# Editing a nanobody against guanylate kinase

An exposed β-strand edge poses two chemical problems at once. Its backbone needs hydrogen-bond partners in the right register, while the nonpolar side chains around it need a surface of matching shape. Guanylate kinase from Pasteurellaceae offers such a site, flanked by helices, and the binder here is a nanobody that meets it with its CDR3 loop.

Target sequence, possibly one domain of the protein: MKTIFILPPSREELKKRLVGRGQDSEETIAKRMAEAKSEISHYSEFDYVIVNDDFQQALSELKAILTAERLKLASQEIRHKALIEQLLAK

Starting nanobody: QVQLVESGGGLVQAGGSLRLSCAASGRTDSIGMVGWFRQAPGKEREIVGAIDWSGGSTYYADSVRGRVTISRDYAQNTVYLQMNSLKPEDTAVYYCAASGVENKGYFIFEEAFDYWGQGTQVTVSS

Predicted starting complex, target first:
């Protein structure tokens, strides 16, 4: 199984996504930012990282990863077993 | 292949609570994460939240943050969506979905999910 971590494009965007509807205290926001920083520090444990700045570009990158994983030999041998057997027949 | 079956939907008054269940069967060892999505009439389907299958890390959309909890029962291969403080705008068909990858961080792509349940209707009356 492959793991993909999706990052926000900046610290400013991260903060915007962690701020509620303007009701949160500065201490609540700082706690959320610290928690987010801790989660992001694990980025090197993931197989892939995507920065979601432009949505369509990030979606294209995700689709590329999924396609590449489907094309790996182990998967394709199973998917195309009949074809491979046919091509290798005497 | 993974099969997903939702249950627990229904009619509830505003301010009430409801727990949805998503039972997984088949190749459950191939699941990386389970997500809950919803689609209200006339709107696009949107994520509610997600949970890693093995690690238990959760993600929640801003629209439901603080009001929902996603959990997993390993013995039953079941994922739950607990919804509290329900509002009429929570009325939707709720779907569970499974992905063969862990897609987490600060955005969850619906396109990473390959297996989908049939959906269960949740109606919140005023």
């Amino acid at each position: 199984m492959k793991t993909i971590f999706i990052l926000p494009p900046s610290r400013e965007e991260l903060k915007k996504r962690l701020v509620g509807r303007g009701q949160d205290s500065e201490e609540t926001i700082a706690k959320r930012m610290a928690e987010a920083k801790s989660e992001i520090s694990h980025y090197s444990e993931f197989d892939y990282v995507i920065v979601n700045d432009d949505f369509q570009q990030a979606l294209s990158e995700l689709k590329a990863i999924l396609t590449a994983e489907r094309l790996k030999l182990a998967s394709q041998e199973i998917r195309h077993k009949a074809l491979i057997e046919q091509l290798l027949a005497k | 292949q993974v099969q997903l079956v939702e249950s627990g939907g229904g009619l509830v008054q505003a301010g009430g609570s409801l727990r949805l269940s998503c039972a997984a069967s088949g190749r459950t060892d191939s699941i990386g994460m389970v997500g809950w999505f919803r689609q209200a009439p006339g709107k696009e389907r949107e994520i509610v939240g997600a949970i890693d299958w093995s690690g238990g890390s959760t993600y929640y959309a801003d629209s439901v943050r603080g009001r929902v909890t996603i959990s997993r029962d390993y013995a039953q291969n079941t994922v739950y969506l607990q919804m509290n403080s329900l509002k009429p705008e929570d009325t939707a068909v709720y779907y569970c979905a499974a992905s063969g990858v862990e897609n987490k961080g600060y955005f969850i792509f619906e396109e990473a999910f390959d297996y989908w349940g049939q959906g269960t209707q949740v109606t919140v009356s005023s």

All structures and binding outcomes here are computed, and none is measured. Numbering runs sequentially along each chain, with no antibody scheme, and edited positions lie in CDR3 unless noted.

In the starting model, binder residues E102, K104 and Y106 pair their backbone with the target's K2, I4 and I6. The binder's F107 and F109 then lie against the target's I6 and the helix carrying F55. Each variant is built on the best design so far and compared with it.

## 1. G100T and F109N

The binder's G100 grazes the target's M1, while F109 rests on a nonpolar patch formed by the target's I6, F55, A58, L59 and L62. Together the edits yield a binder predicted to grip the target less firmly than the starting design does.

The variant has no reliable placement on the target. A small polar amide is probably a poor substitute for a ring on this patch, though G100T may contribute.

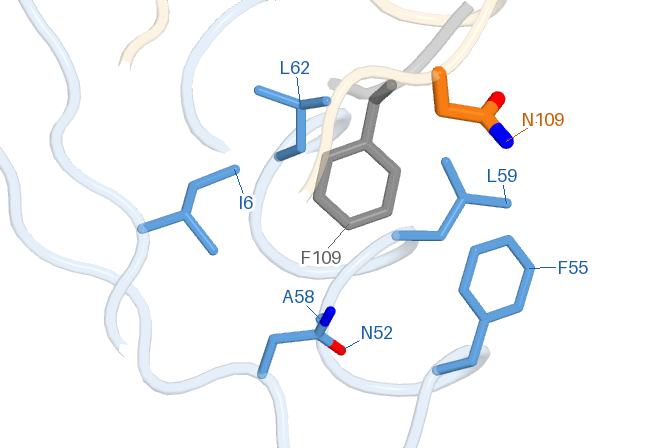
F109N beside the target's I6, F55 and L62, with the old side chain in gray, the new one in orange and target residues in blue. Here and below, any dashes link polar atoms that lie close in one sampled model; the text counts only contacts that most of the models share.

## 2. K104Q

The binder's K104 makes backbone hydrogen bonds to the target's I4 and I6 and leans on its F46. Here is the prediction for K104Q: binding is down.

No dependable pose emerges. Glutamine could make the same backbone bonds, so the loss presumably comes from lysine's charge or its long aliphatic stem.

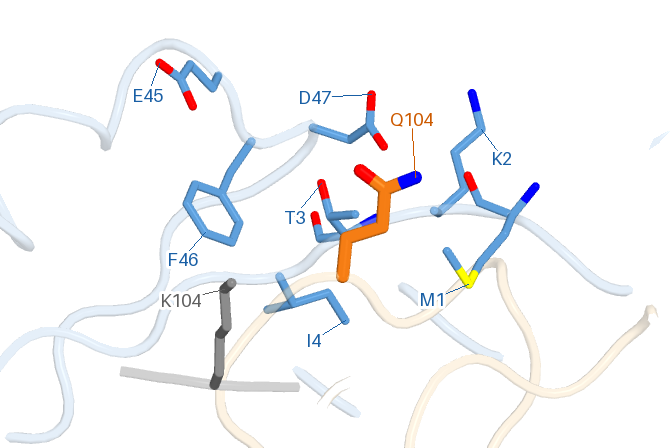
K104Q, overlaid on the earlier design's pose, near the target's I4, E45, F46 and D47.

## 3. I31F and F107L

The binder's I31, in CDR1, brushes the target's M1, and F107 lies against the target's I6 and F55. As far as predicted binding goes, the pair is probably detrimental.

The variant's position is uncertain, so neither the added bulk in CDR1 nor the lost ring in CDR3 can be singled out.

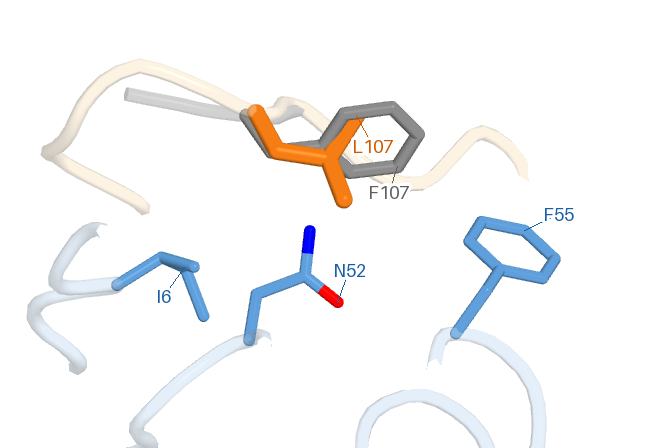
F107L with the target's I6, N52 and F55.

## 4. A112Y

The binder's A112 lightly touches the target's helical residues L62 and L66. A112Y yields a binder expected to hold the target less firmly than the best design so far.

There is no trustworthy pose to inspect. The space beside the helix may fit a methyl group but not a phenol ring.

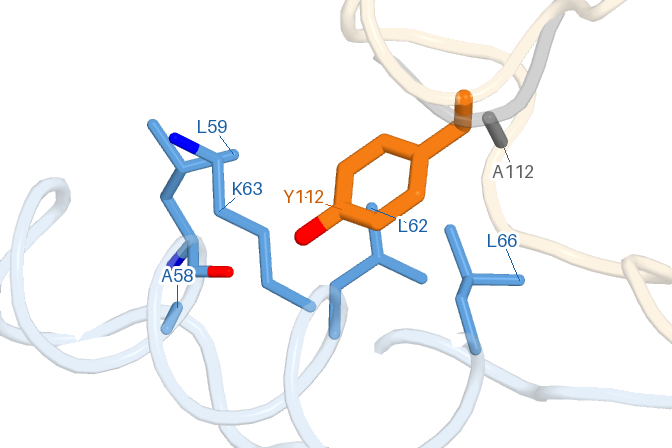
A112Y, overlaid on the earlier design's pose, near the target's L62, K63 and L66.

## 5. N103I

The binder's N103 sits within the paired stretch of CDR3 and only skims the target's I4 and I6. The computed call for N103I: binding is up by a large margin.

I103 now nestles against both target isoleucines. Nearby, the binder's Y106 gives up packing on the target's I40 and gains it on R17. Isoleucine is nonpolar and favors extended backbone, so it likely both covers the strand's greasy face and steadies the pairing. N103I is carried forward.

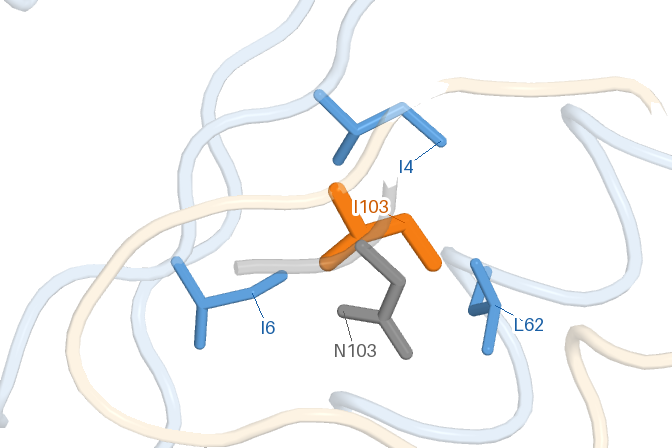
N103I with the target's I4, I6 and L62.

## 6. Y106W, F109M and D114S

The binder's Y106 bonds to the backbone of the target's I6 and contacts I6 through P9, L14 and R17. F109 covers the nonpolar patch, and D114 forms a salt bridge with the target's R70. For modelled binding, the combination is detrimental.

W106 keeps the backbone bond but settles against the target's P8, L14, L18 and A36. M109 no longer reaches the target's I6, S114 has no lasting contact, and I103 slips off the target's I4. Any of these could account for the decline.

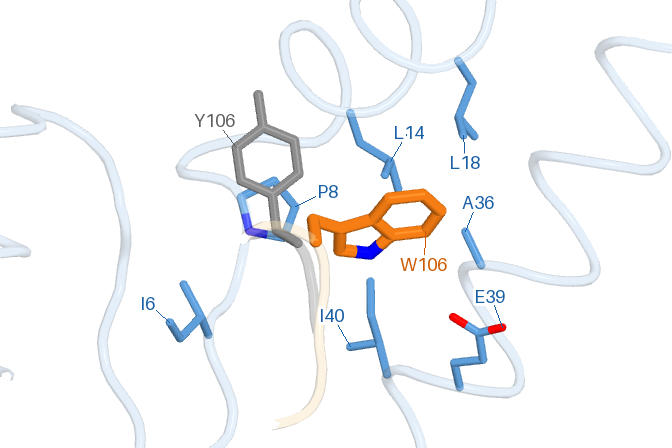
Y106W among the target's P8, L14, L18 and A36.

## 7. V101R, F109Y and D114Y

The binder's V101 lies on the target's K2, I4 and L66, F109 sits on the patch, and D114 pairs with the target's R70. These edits yield a binder predicted to grip far less firmly.

The model cannot place it with confidence. Arginine brings a positive charge close to the target's K2, and Y109 brings a hydroxyl to a nonpolar surface. Both are plausible costs.

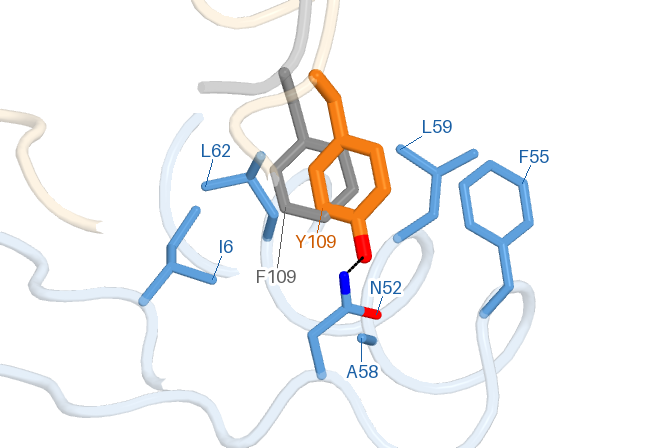
F109Y with the target's I6, F55, A58, L59 and L62.

## 8. F109W

The binder's F109 spans the target's I6, F55, A58, L59 and L62. Here is the prediction for F109W alone: binding is about flat.

The indole keeps those partners and adds the target's N52. Around it, Y106 trades the target's R17 for I40, F107 moves from the target's F55 to I6 and L7, and I103 loses the target's I4. The larger ring appears to fit, with gains and losses roughly cancelling. The best design so far keeps F109.

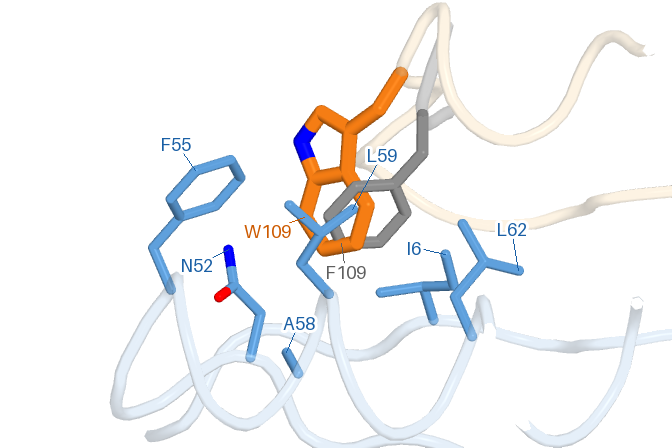
F109W with the target's I6, N52, F55 and L62.

## 9. G105R and F109R

The binder's G105 just meets the target's F5 and I6, and F109 covers the patch. As far as computed binding goes, the two arginines are severely detrimental.

No credible pose results. One arginine probably crowds the paired strand, while the other places a charge on hydrocarbon, but their effects cannot be separated.

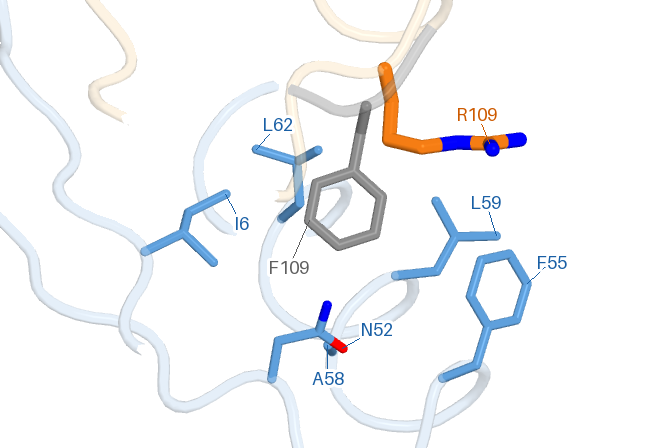
F109R with the target's I6, F55, L59 and L62.

## 10. I103T

The binder's I103 presses against the target's I4 and I6. I103T yields a binder expected to grip less firmly than the best design so far.

T103 keeps the target's I4 but loses I6. Meanwhile Y106 stops packing on the target's R17, meets I40 and hydrogen-bonds to E39. Threonine is β-branched too, which suggests that strand preference is not enough and that nonpolar reach matters.

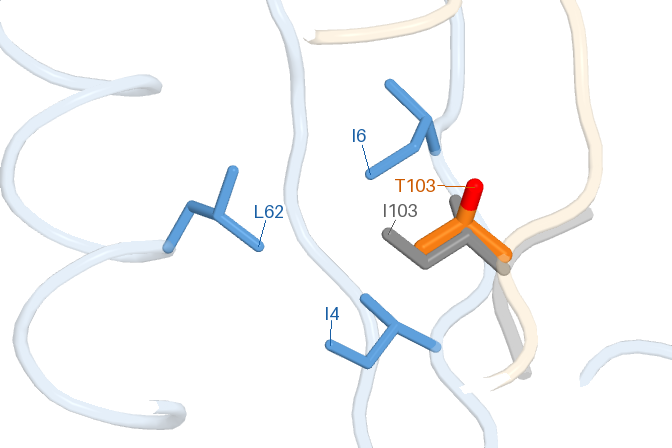
I103T with the target's I4, I6 and L62.

## 11. Y106V and F109W

The binder's Y106 bonds to the target's I6 backbone and reaches toward P8, L14 and R17, while F109 occupies the patch. The predicted call for the pair: binding is down.

V106 loses the backbone bond and packs only against the target's R17. W109 sits as in variant 8, F107 shifts from the target's F55 to I6, L7 and P8, and I103 loses the target's I4. Since F109W alone is about neutral, the valine is the likely cause.

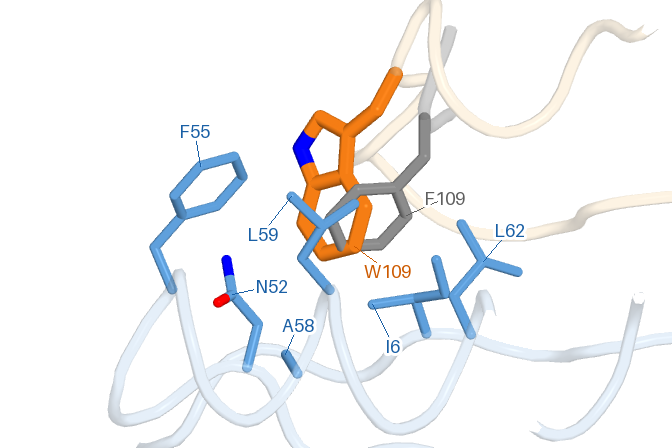
F109W beside the target's I6, N52, F55 and L62.

## 12. K104T, G105L and Y106Q

These consecutive binder residues follow the target's strand. K104 bonds to the target's I4 and I6 and touches F5 and F46, G105 skims F5 and I6, and Y106 bonds to I6 and extends toward L14. For predicted binding, the three edits are strongly detrimental.

The variant lacks a settled pose. Losing the lysine, the glycine's compactness and the ring all at once probably disrupts the pairing.

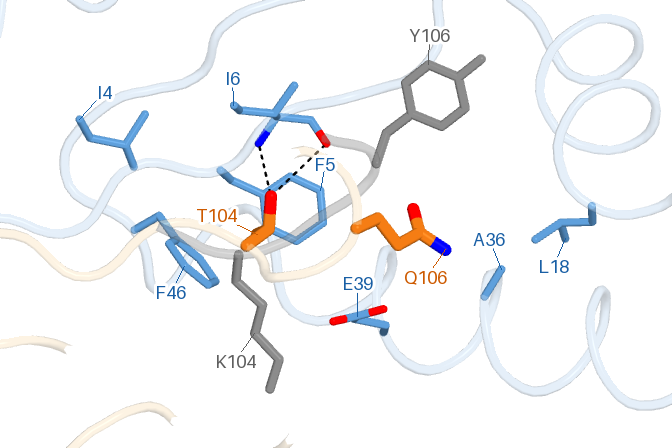
Y106Q and K104T near the target's I4, F5, I6, A36 and F46.

## 13. G105S, Y106V and F107M

The binder's G105 lies close to the target's F5 and I6, Y106 spreads from the target's I6 to R17, and F107 rests on its F55. The edits yield a binder modelled to hold on less firmly.

S105 packs against the target's I6 and M107 retains F55, but V106 loses the backbone bond and only grazes L14, R17 and L18. Elsewhere, I103 loses the target's I4, A112 loses L62, and E111 gains K63. The missing ring at 106 is again a suspect, though not isolated.

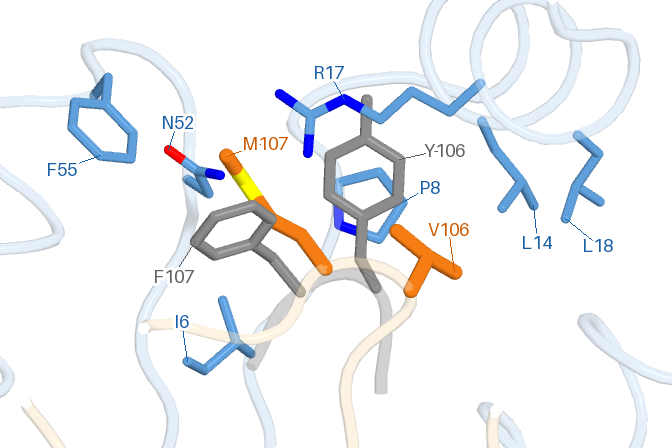
Y106V and F107M with the target's L14, R17, L18 and F55.

## 14. R27K, G32N and D114Y

In the binder's CDR1, R27 has no persistent target contact and G32 brushes the target's M1. D114 makes its salt bridge to the target's R70. Here is the computed call: binding is down.

K27 remains out of contact, N32 packs on the target's M1, and Y114 lies against its L66 and R70. The added packing may not repay the lost salt bridge, but the contacts do not settle the cause.

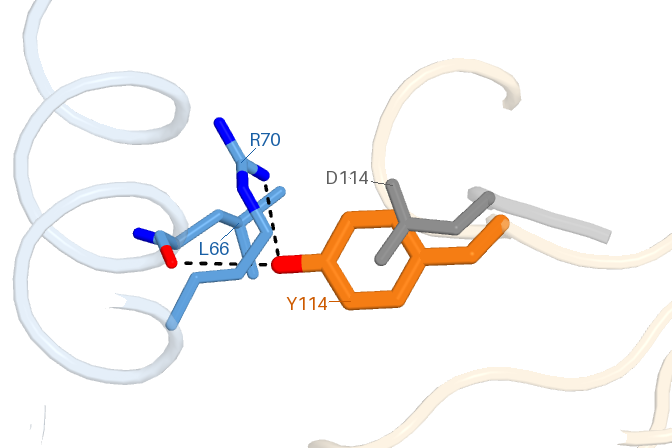
D114Y with the target's L66 and R70.

## 15. Y106F and F107G

The binder's Y106 contacts the target's I6 through P9, L14 and R17, and F107 leans on the target's F55. As far as predicted binding goes, the pair is beneficial.

F106 keeps the backbone bond to the target's I6, gains one to N52, and sits among P8, L14, A36 and I40. G107 only brushes the target's I6 and N52, and F109 loses I6. Dropping the hydroxyl may suit this nonpolar pocket, and glycine may let the loop turn toward N52. Neither edit is tested alone, and both are carried forward.

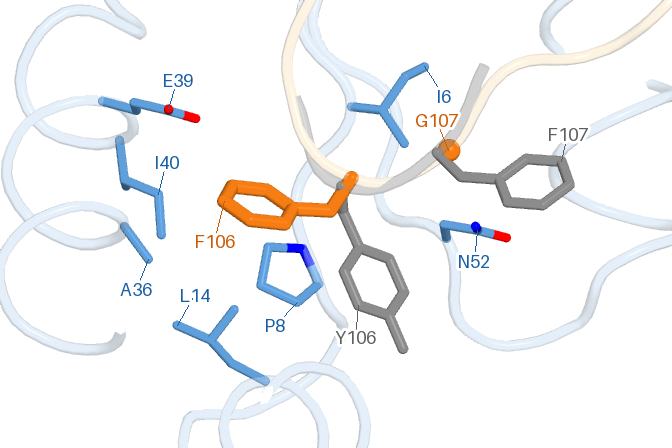
Y106F and F107G with the target's P8, L14, A36, I40 and N52.

## 16. G32M, G105N and E111R

The binder's G32, in CDR1, grazes the target's M1, G105 skims its F5 and I6, and E111 lies against its L59 and K63. This set yields a binder expected to grip much less firmly.

No convincing pose is found. The charge reversal beside the target's K63 could be repulsive, and either glycine site may be short of room.

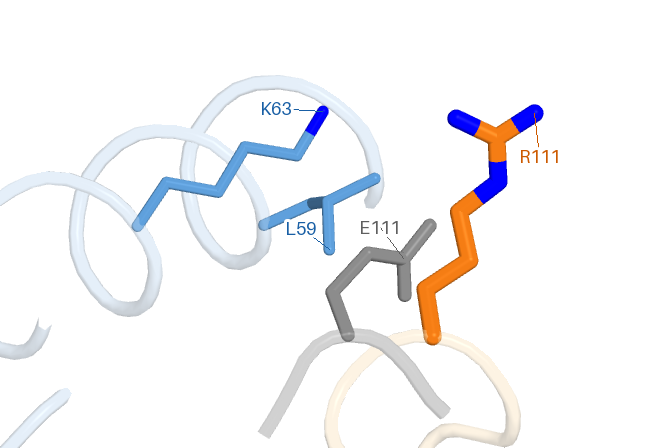
E111R with the target's L59 and K63.

## 17. G100S, F109W and D114E

The binder's G100 brushes the target's M1, and F109 covers its F55, A58, L59 and L62. D114 has no stable contact in this background. The prediction for these edits: binding is up.

W109 adds the target's I6 and N52 while giving up L59. S100 lightly touches the target's M1 and L66, and E114 grazes L66. Tryptophan is about neutral in variant 8, so it may fit better once F107 is gone, or the other edits may supply the gain. All three are carried forward.

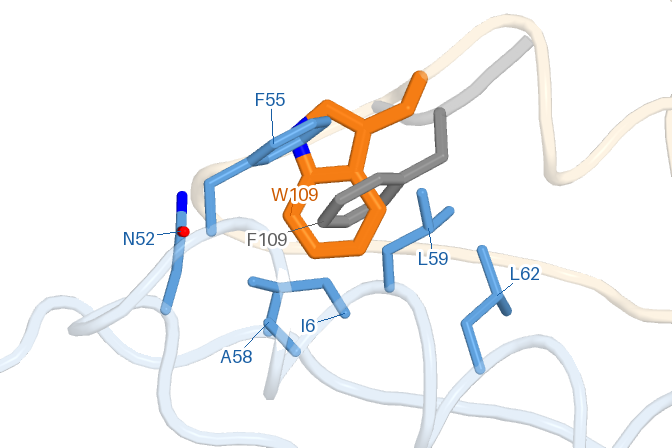
F109W among the target's I6, N52, F55, A58 and L62.

## 18. F106V

The binder's F106 sits among the target's F5, P8, L14, A36 and I40, with backbone bonds to I6 and N52. For modelled binding, F106V is highly detrimental.

V106 keeps only the bond to the target's I6 and packing on P8. Valine is nonpolar but apparently too short to fill the pocket, and this single edit supports the suspicion from variants 11 and 13.

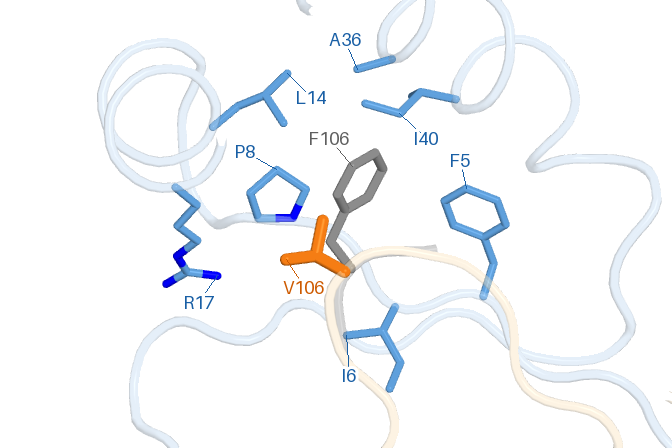
F106V with the target's P8, L14, A36 and I40.

## 19. I103N, G107F and W109F

The binder's I103 packs against the target's I4 and I6, G107 skims I6 and N52, and W109 spans I6, N52, F55, A58 and L62. Restoring the starting residues at all three yields a binder predicted to grip far less firmly.

Its placement is unreliable. Variant 5 suggests that losing I103 accounts for much of this, though the other reversions may add to it.

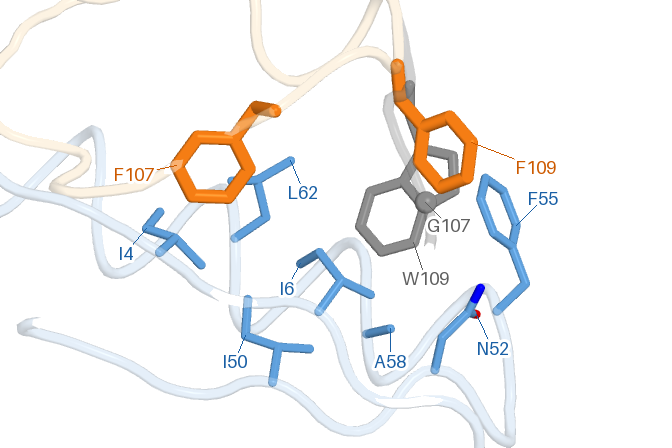
W109F and G107F, overlaid on the earlier design's pose, near the target's I6, N52, F55 and L62.

## The best design overall

Variant 17 is the best design, carrying G100S, N103I, Y106F, F107G, F109W and D114E. It is predicted to bind far better than the starting nanobody, and its interface is modelled with confidence. One possible liability is the binder's framework residue R65, which lies near the like charge of the target's R32.

Final sequence: QVQLVESGGGLVQAGGSLRLSCAASGRTDSIGMVGWFRQAPGKEREIVGAIDWSGGSTYYADSVRGRVTISRDYAQNTVYLQMNSLKPEDTAVYYCAASSVEIKGFGIWEEAFEYWGQGTQVTVSS

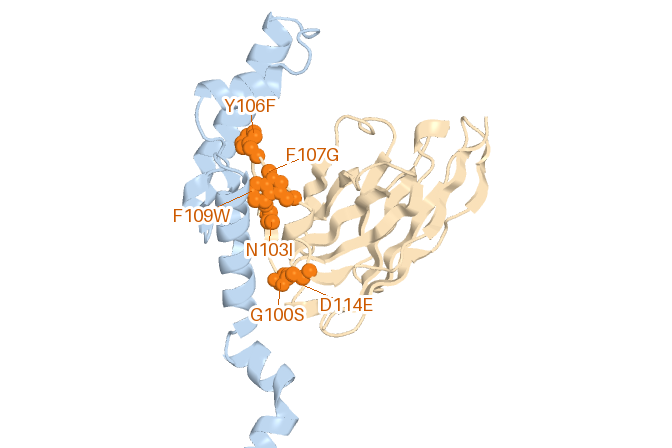
The whole final complex, with the target in pale blue, the binder in pale orange and side chains that differ from the start as orange spheres.

## What the predictions favor

The predictions favor a CDR3 that pairs with the target's strand through the backbone of binder positions 102, 104 and 106, with nonpolar side chains covering the surface around it. The clearest single gain is isoleucine at 103, against the target's I4 and I6, where asparagine and threonine both do worse. Lysine is preferred over glutamine at 104.

Binder position 106 wants an aromatic ring in the pocket formed by the target's P8, L14, A36 and I40, and the best version tried is phenylalanine followed by glycine at 107. Position 109 suits phenylalanine or tryptophan on the patch around the target's F55 and L62. The binder's V101, E111 and A112 complete the contact with that helix.

The predictions argue against valine at 106 and tyrosine at 112. Polar or charged residues at 109, any replacement of G105, and arginine at 101 or 111 also accompany weaker predicted binding, though only in combination with other edits.